# Designing a nanobody against ZapA

The target is ZapA from Fructilactobacillus, a bacterial cell division protein. The site is mostly helical, mixing polar side chains with exposed leucines and isoleucines.

Target sequence: MAGKNRFKTKIGGKEYTFIGDASDEHMETTARILNNQLAQLKNLSKGVSNEDAAILIAFNAISDQLKKQLELDKINNKAEDGED

Starting nanobody: QVQLQESGGGLVQAGGSLRLSCAVSGSGFMLSLAGWYRQAPGKQREFVASIFGSVITKYRDSVKGRFTISRDNAKNTVYLQMNSLKPEDTAVYYCNANVIELDSGGELASYWGQGTQVTVSS

Structure prediction before any mutation:
């Protein structure tokens, strides 16, 4: 309850409600980035549906997240080894 | 601030190849849409190729099959492999990077490089 925010926004012209720990500013930033990327991708590929564009954006985001997680794990494993 | 540095231009004979690089440097940004444009003397700057993410590409029709755009997200570097070059490809090639600036609340900003000369002799 405390620390949970309900955030309503439009993404690709459709309303969504997101719930989480993040601040309203964080949620607004996330939504703005997603909307900017949707617009960029639709300009790049005329006629691409919102659903297909969203899948491509999600794929790229998950790929970047995995790469960043691997780098984080490498840093954490190095720190654990050094303290042992 | 984000800065772009193009490299890889030069003089090449028709039928030859060049690889352009655009290093995007700075802090607090995410590279979103990037691309290459070119401008020959007395002509308007024209689109060559663009890339979103790792695989979503678009090309000017006259370069399809000859040019390949790619990027290395770990290095924030965009590449343009130019094969089967023709004299009409002679131009200054400019890198354009559209980035999301995290320090500005995720606003989109567009940056241009200084350009690199490509000259294709017959």
């Amino acid at each position: 309850m405390a620390g949970k925010n309900r955030f309503k926004t439009k993404i690709g012209g459709k309303e969504y409600t997101f719930i989480g720990d993040a601040s309203d500013e964080h949620m607004e930033t996330t939504a703005r980035i997603l909307n900017n990327q949707l617009a960029q991708l639709k300009n790049l590929s005329k006629g691409v549906s919102n659903e297909d564009a969203a899948i491509l954006i999600a794929f790229n985001a998950i790929s970047d997240q995995l790469k960043k997680q691997l780098e984080l794990d490498k840093i954490n494993n190095k720190a654990e080894d050094g303290e042992d | 601030q984000v800065q772009l540095q193009e490299s890889g231009g030069g003089l090449v004979q028709a039928g030859g190849s060049l690889r352009l690089s655009c290093a995007v440097s700075g802090s607090g940004f995410m590279l979103s849409l990037a691309g290459w444009y070119r401008q020959a003397p007395g002509k308007q700057r024209e689109f060559v190729a663009s890339i979103f993410g790792s695989v979503i590409t678009k090309y000017r029709d006259s370069v399809k099959g000859r040019f390949t755009i790619s990027r290395d997200n770990a290095k924030n570097t965009v590449y343009l492999q130019m094969n089967s070059l023709k004299p009409e490809d002679t131009a200054v090639y400019y890198c354009n990077a559209n980035v999301i600036e995290l320090d500005s609340g995720g606003e989109l900003a567009s940056y241009w490089g200084q350009g690199t000369q490509v000259t294709v002799s017959s």

All structures and outcomes here are computed, not measured, and each effect comes from comparing predicted interfaces. Residues are numbered sequentially along each chain, not by an antibody scheme.

At the start, the binder's CDR1 loop meets target Gln40, and its CDR2 rests on a nonpolar patch of target Leu41, Leu44, Leu56 and Ile57. CDR3 reaches toward target Thr29, Arg32 and Ile33. Each step changes the binder and is compared with the running best.

## CDR3 and CDR1 along the helix

Step 1. What does I100S, a smaller and more polar side chain in CDR3, do?

Result: The calculation strongly favors it, and it becomes the running best. Ile100 lay against target Ile33 and Gln37. Serine keeps only the Ile33 contact, while binder Ser32 settles against Gln37 and framework Asn73 gains a hydrogen bond to target Asp64. Although contacts with target Leu44 and Gln40 are lost elsewhere, less bulk may let the loops seat better.

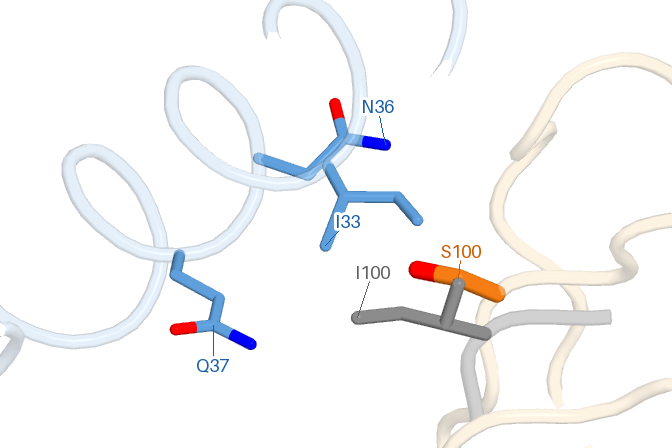
I100S beside target Ile33, Asn36 and Gln37, with the old side chain gray, the new one orange and target residues blue. Only one of the repeated predictions is pictured each time, with dashes for its possible hydrogen bonds; the text counts only contacts that most of the models share.

Step 2. How does S32R, a long, positive side chain in CDR1, fare?

Result: It is strongly disfavored. Ser32 touches target Gln37 and hydrogen-bonds to Gln40, whereas the arginine variant cannot be placed reliably. The space is probably too tight for it.

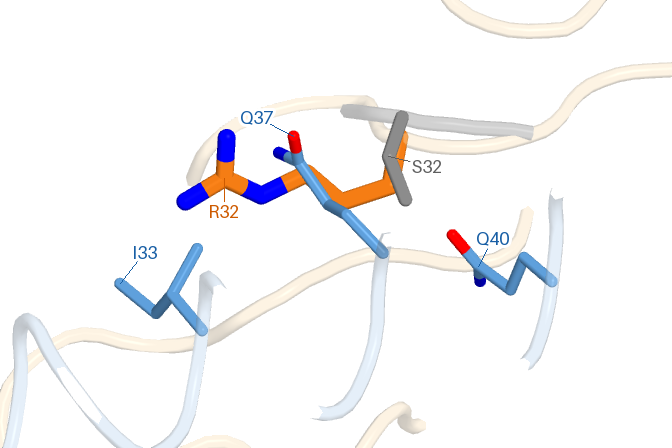
S32R laid onto the earlier design's pose, near target Ile33, Gln37 and Gln40.

Step 3. What about S32E together with G106N?

Result: The calculation disfavors the pair by a wide margin. No dependable pose emerges to preserve Ser32's contacts or the hydrogen bond from Gly106's backbone to target Asn36. Either change could be responsible, though failures with both charges at position 32 would fit a size limit.

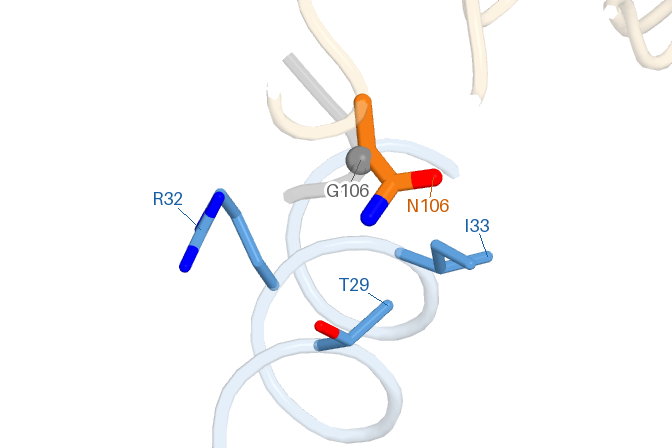
G106N with target Thr29, Arg32 and Ile33.

Step 4. What follows from L33I and the charge reversal E107K?

Result: The combination is disfavored. Binder Ile33 keeps leucine's contact with target Gln40 and adds Leu44, but binder Ser32 leaves Gln37. Position 107 only grazes target Arg32 before and after, so charge repulsion is an uncertain explanation.

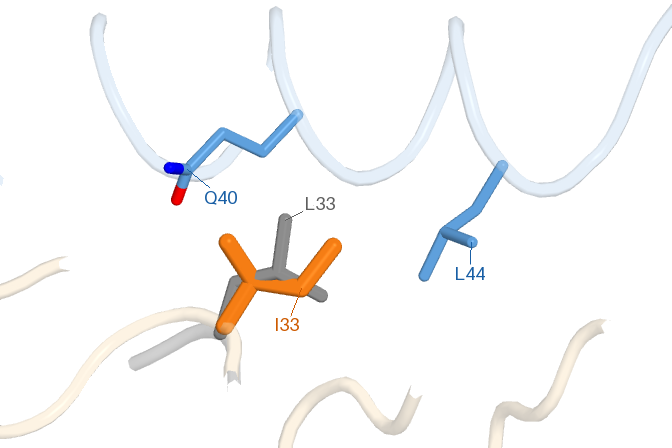
L33I beside target Gln40 and Leu44.

## CDR2 and its neighboring loops

Step 5. How do L33Q, S50L and F52T fare together?

Result: They are heavily disfavored, and the model finds no convincing placement. Binder Phe52 had spanned target Gln37, Gln40, Leu41 and Ile57, which threonine is probably too small to do. Binder Leu33's contact with Gln40 and Ser50's light touch on Leu44 are also at stake, so the cause is not isolated.

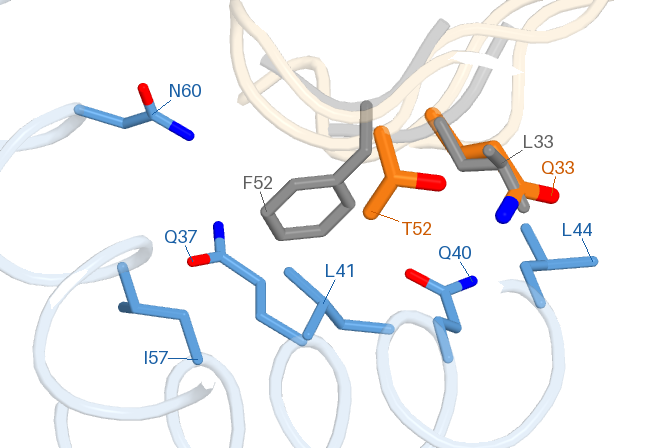
F52T and L33Q with target Gln37, Gln40, Leu41, Leu44, Ile57 and Asn60.

Step 6. What happens with S50G, I56L and L108Y?

Result: The calculation favors the trio, which joins Ser100 in the running best. Binder position 56 keeps target Leu41 and trades target Leu56 for Leu44. Tyr108 rests on target Gln40, which leucine only brushed, and position 50 stays marginal. Binder Met30, Leu33 and Val55 gain contacts with target Ile33, Leu44 and Leu56, respectively. Broader packing may outweigh the loss of binder Asn73's hydrogen bond, but no single change can claim the gain.

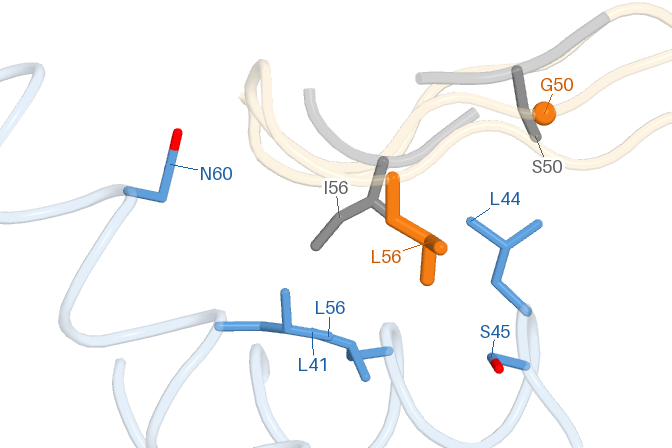
I56L and S50G with target Leu41, Leu44, Ser45, Leu56 and Asn60.

Step 7. What do N98I and G105S do in CDR3?

Result: They are strongly disfavored. Ile98 presses on target Gln40, which asparagine scarcely reached, while binder Ser32 loses its hold on Gln37 and Gln40, and Phe52 loses Gln40 too. The backbone hydrogen bond to target Arg32 shifts from binder position 105 to 104. Crowding around Gln40 is one possible cause.

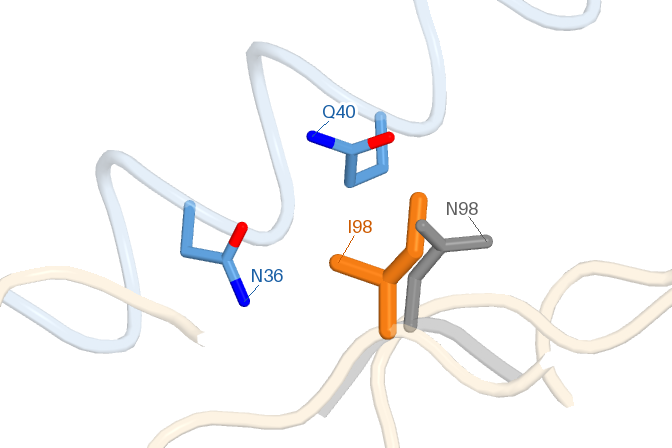
N98I beside target Asn36 and Gln40.

Step 8. How does CDR2 respond to G50S, G53A and L56M?

Result: The calculation comes down firmly against this set. Met56 extends leucine's contacts to target Ser45 and Leu56, and position 50 remains peripheral. Ala53 leans on target Asn60, which glycine hardly met, and binder Ser54 loses its backbone hydrogen bond there. The added methyl group may disturb the turn.

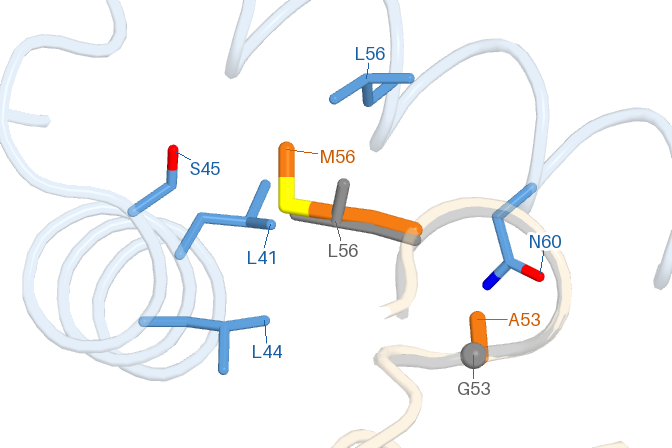
L56M and G53A with target Leu41, Leu44, Ser45, Leu56 and Asn60.

## Around target Asn36, Gln37 and Gln40

Step 9. What comes of pairing A34M with S100I?

Result: The pair is strongly disfavored. Position 34 has no lasting target contact in either form. In the running best, Ser100 now hydrogen-bonds to target Asn36, which isoleucine's side chain cannot do. Binder Met30, Ser32 and Phe52 each lose a contact too. This agrees with step 1, although Met34 may contribute.

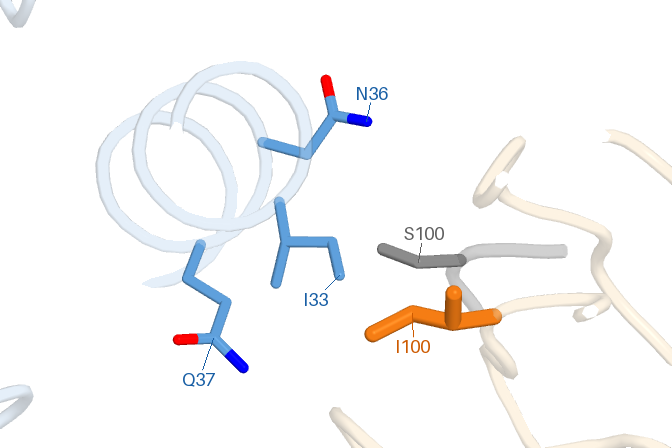
S100I beside target Ile33, Asn36 and Gln37.

Step 10. What is the effect of G50M, V55Q and S100W?

Result: They are disfavored by a large margin, with no trustworthy pose. All three add bulk: Gly50 lay near target Leu44, Val55 against target Leu56 and Asn60, and Ser100 against Ile33 and Asn36. Any of them could upset the fit.

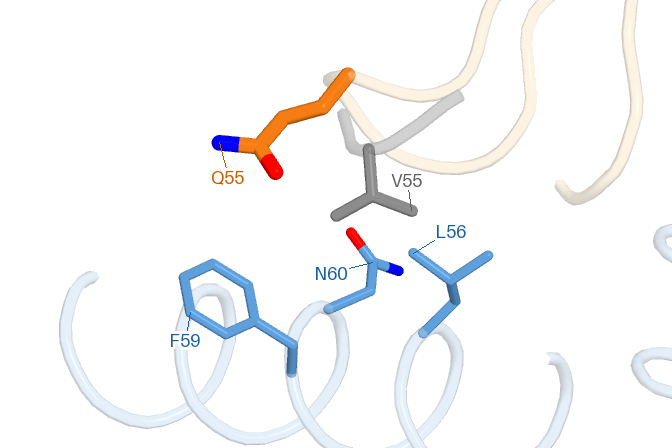
V55Q laid onto the earlier design's pose, near target Leu56, Phe59 and Asn60.

Step 11. What does S32T, adding one methyl group, do?

Result: The calculation is essentially indifferent, so serine stays. Threonine still touches target Gln37 and hydrogen-bonds to it instead of Gln40. A small hydroxyl side chain apparently can serve either glutamine.

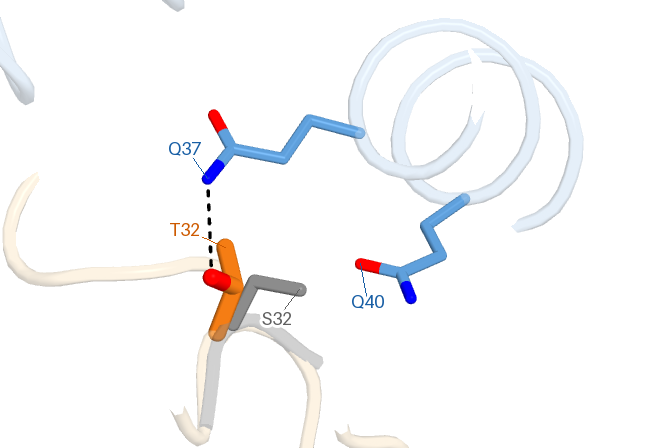
S32T beside target Gln37 and Gln40.

Step 12. How do G53A and Y108V fare?

Result: They are disfavored. Val108 meets target Asn36 instead of Gln40, and binder Ser100 loses its hydrogen bond to Asn36. As in step 8, Ala53 contacts target Asn60 and binder Ser54's backbone bond disappears; Val55 also leaves Asn60. The repetition casts suspicion on alanine, though it is never tested alone.

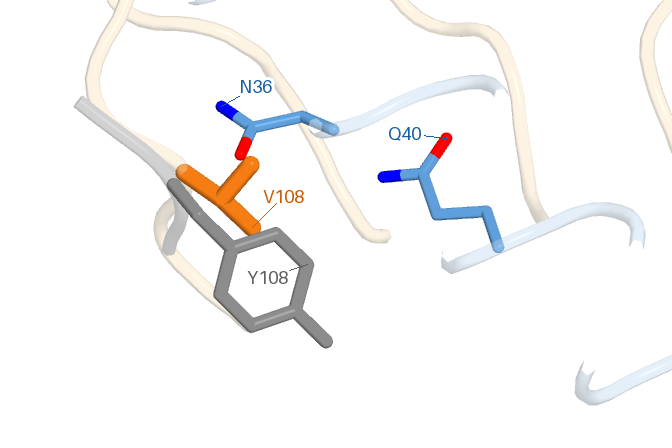
Y108V beside target Asn36 and Gln40.

Step 13. What happens when S32T accompanies F52L and N98I?

Result: The calculation strongly disfavors them, and the binder's position becomes uncertain. Thr32 was tolerated alone, so the likelier causes are losing Phe52's broad contact or placing isoleucine near target Gln40.

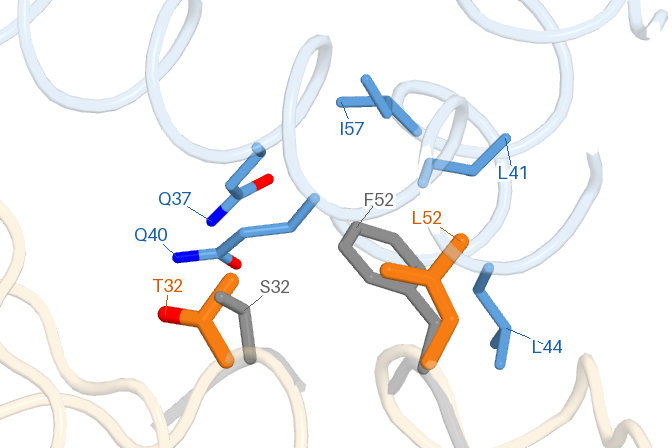
F52L and S32T laid onto the earlier design's pose, near target Gln37, Gln40, Leu41, Leu44 and Ile57.

## Edges and center of the interface

Step 14. What does S54D, a negative charge in CDR2, bring?

Result: It is neither favored nor disfavored to any clear degree, and serine is retained. Aspartate keeps the backbone hydrogen bond to target Asn60 and forms a salt bridge with Lys67, but also sits near target Asp64. Attraction and repulsion may cancel.

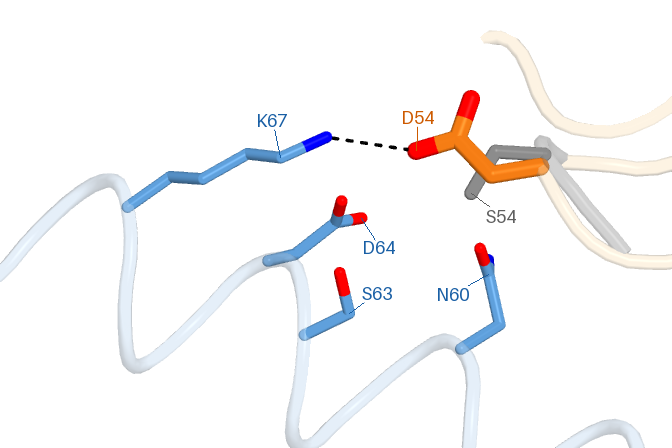
S54D with target Asn60, Ser63, Asp64 and Lys67.

Step 15. What about M30I with L56M?

Result: The outcome is about level, and neither is kept. Ile30 only skims target Ile33, where methionine rested, while Met56 adds target Ser45 to Leu41 and Leu44. Unless these effects offset each other, Met56 was probably not the main problem in step 8.

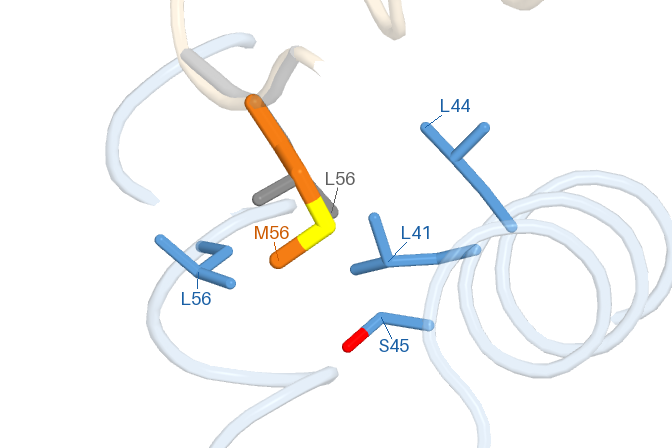
L56M with target Leu41, Leu44, Ser45 and Leu56.

Step 16. How does S100I fare alongside G106A?

Result: The calculation heavily disfavors it. Ala106 keeps the backbone hydrogen bond to target Asn36 and adds contact with Arg32. Ile100, however, loses serine's bond to Asn36, and binder Ser32 exchanges its usual contacts for a hydrogen bond to target Gln37. Ser32 again lacks its close fit against Gln37 when position 100 is isoleucine.

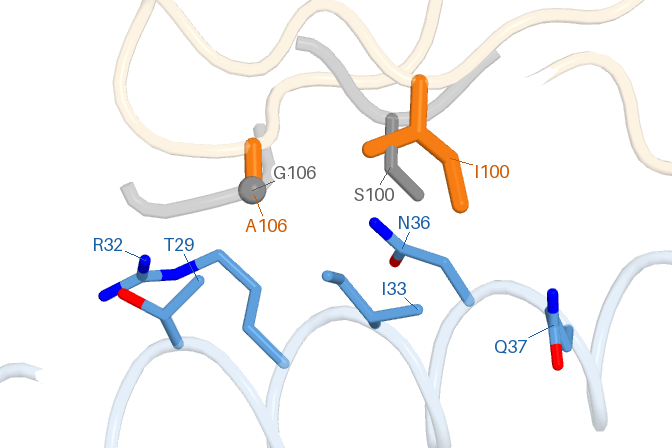
G106A and S100I with target Thr29, Arg32, Ile33, Asn36 and Gln37.

Step 17. What do I51K and Y108W do?

Result: The pair is favored and becomes the running best. Trp108 covers target Asn36, Ala39 and Gln40, where tyrosine covered only Gln40. Position 51 has only a faint contact with target Leu44 either way. The larger ring is the likelier source of the gain, though it is not isolated.

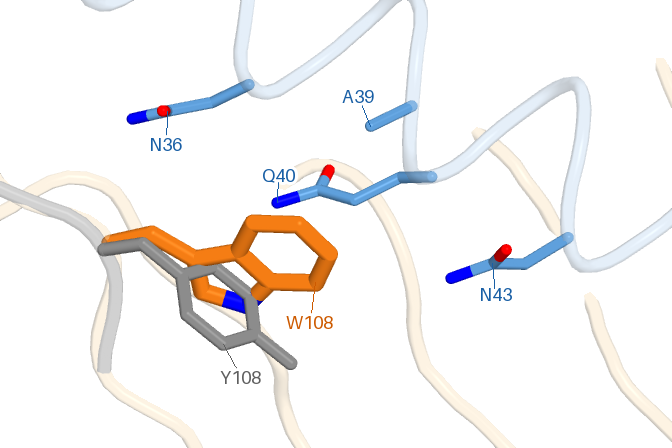
Y108W with target Asn36, Ala39, Gln40 and Asn43.

Step 18. What does F52M, swapping a ring for a flexible chain, do?

Result: It is strongly disfavored. Methionine keeps target Gln37 and Leu41 but loses Gln40 and Ile57, and binder Ser32, Val55 and Leu56 each lose a contact. New hydrogen bonds to target Gln40, Asn60, Asp64 and Lys67 do not compensate, suggesting that the ring organizes the surrounding packing.

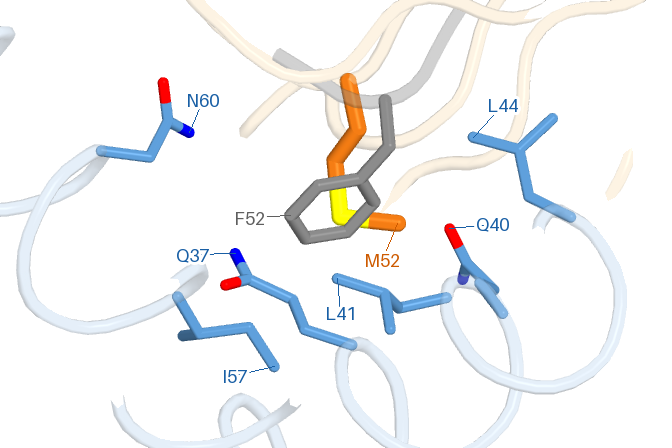
F52M with target Gln37, Gln40, Leu41, Leu44, Ile57 and Asn60.

## What the site asks of a binder

The overall best design comes from step 17 and carries S50G, I51K, I56L, I100S and L108W. The calculation strongly favors it over the start, with moderate confidence in the predicted interface.

Final nanobody: QVQLQESGGGLVQAGGSLRLSCAVSGSGFMLSLAGWYRQAPGKQREFVAGKFGSVLTKYRDSVKGRFTISRDNAKNTVYLQMNSLKPEDTAVYYCNANVSELDSGGEWASYWGQGTQVTVSS

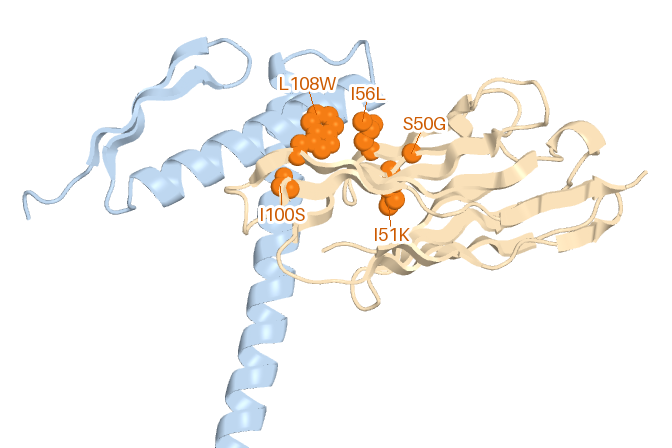
The final complex, with the target pale blue, the binder pale orange and side chains that differ from the start as orange spheres.

The predictions favor phenylalanine at binder position 52, spanning target Gln37, Gln40, Leu41 and Ile57. Around it, nonpolar binder residues Leu33, Phe47, Val55 and Leu56 cover the target's leucine patch.

Along the polar part of the helix, they favor small hydroxyl side chains: serine or threonine at binder position 32, and serine at 100. Binder Gly105 and Gly106 offer backbone hydrogen bonds to target Arg32 and Asn36. A large aromatic at binder position 108 appears to suit the helix surface from Asn36 to Gln40.

The predictions argue against long side chains at binder position 32, bulk at 100 and replacing Phe52. Less certainly, they discourage alanine at 53 and isoleucine at 98. An added salt bridge or hydrogen bond at the edge brings no predicted benefit here, so preserving the central fit comes first.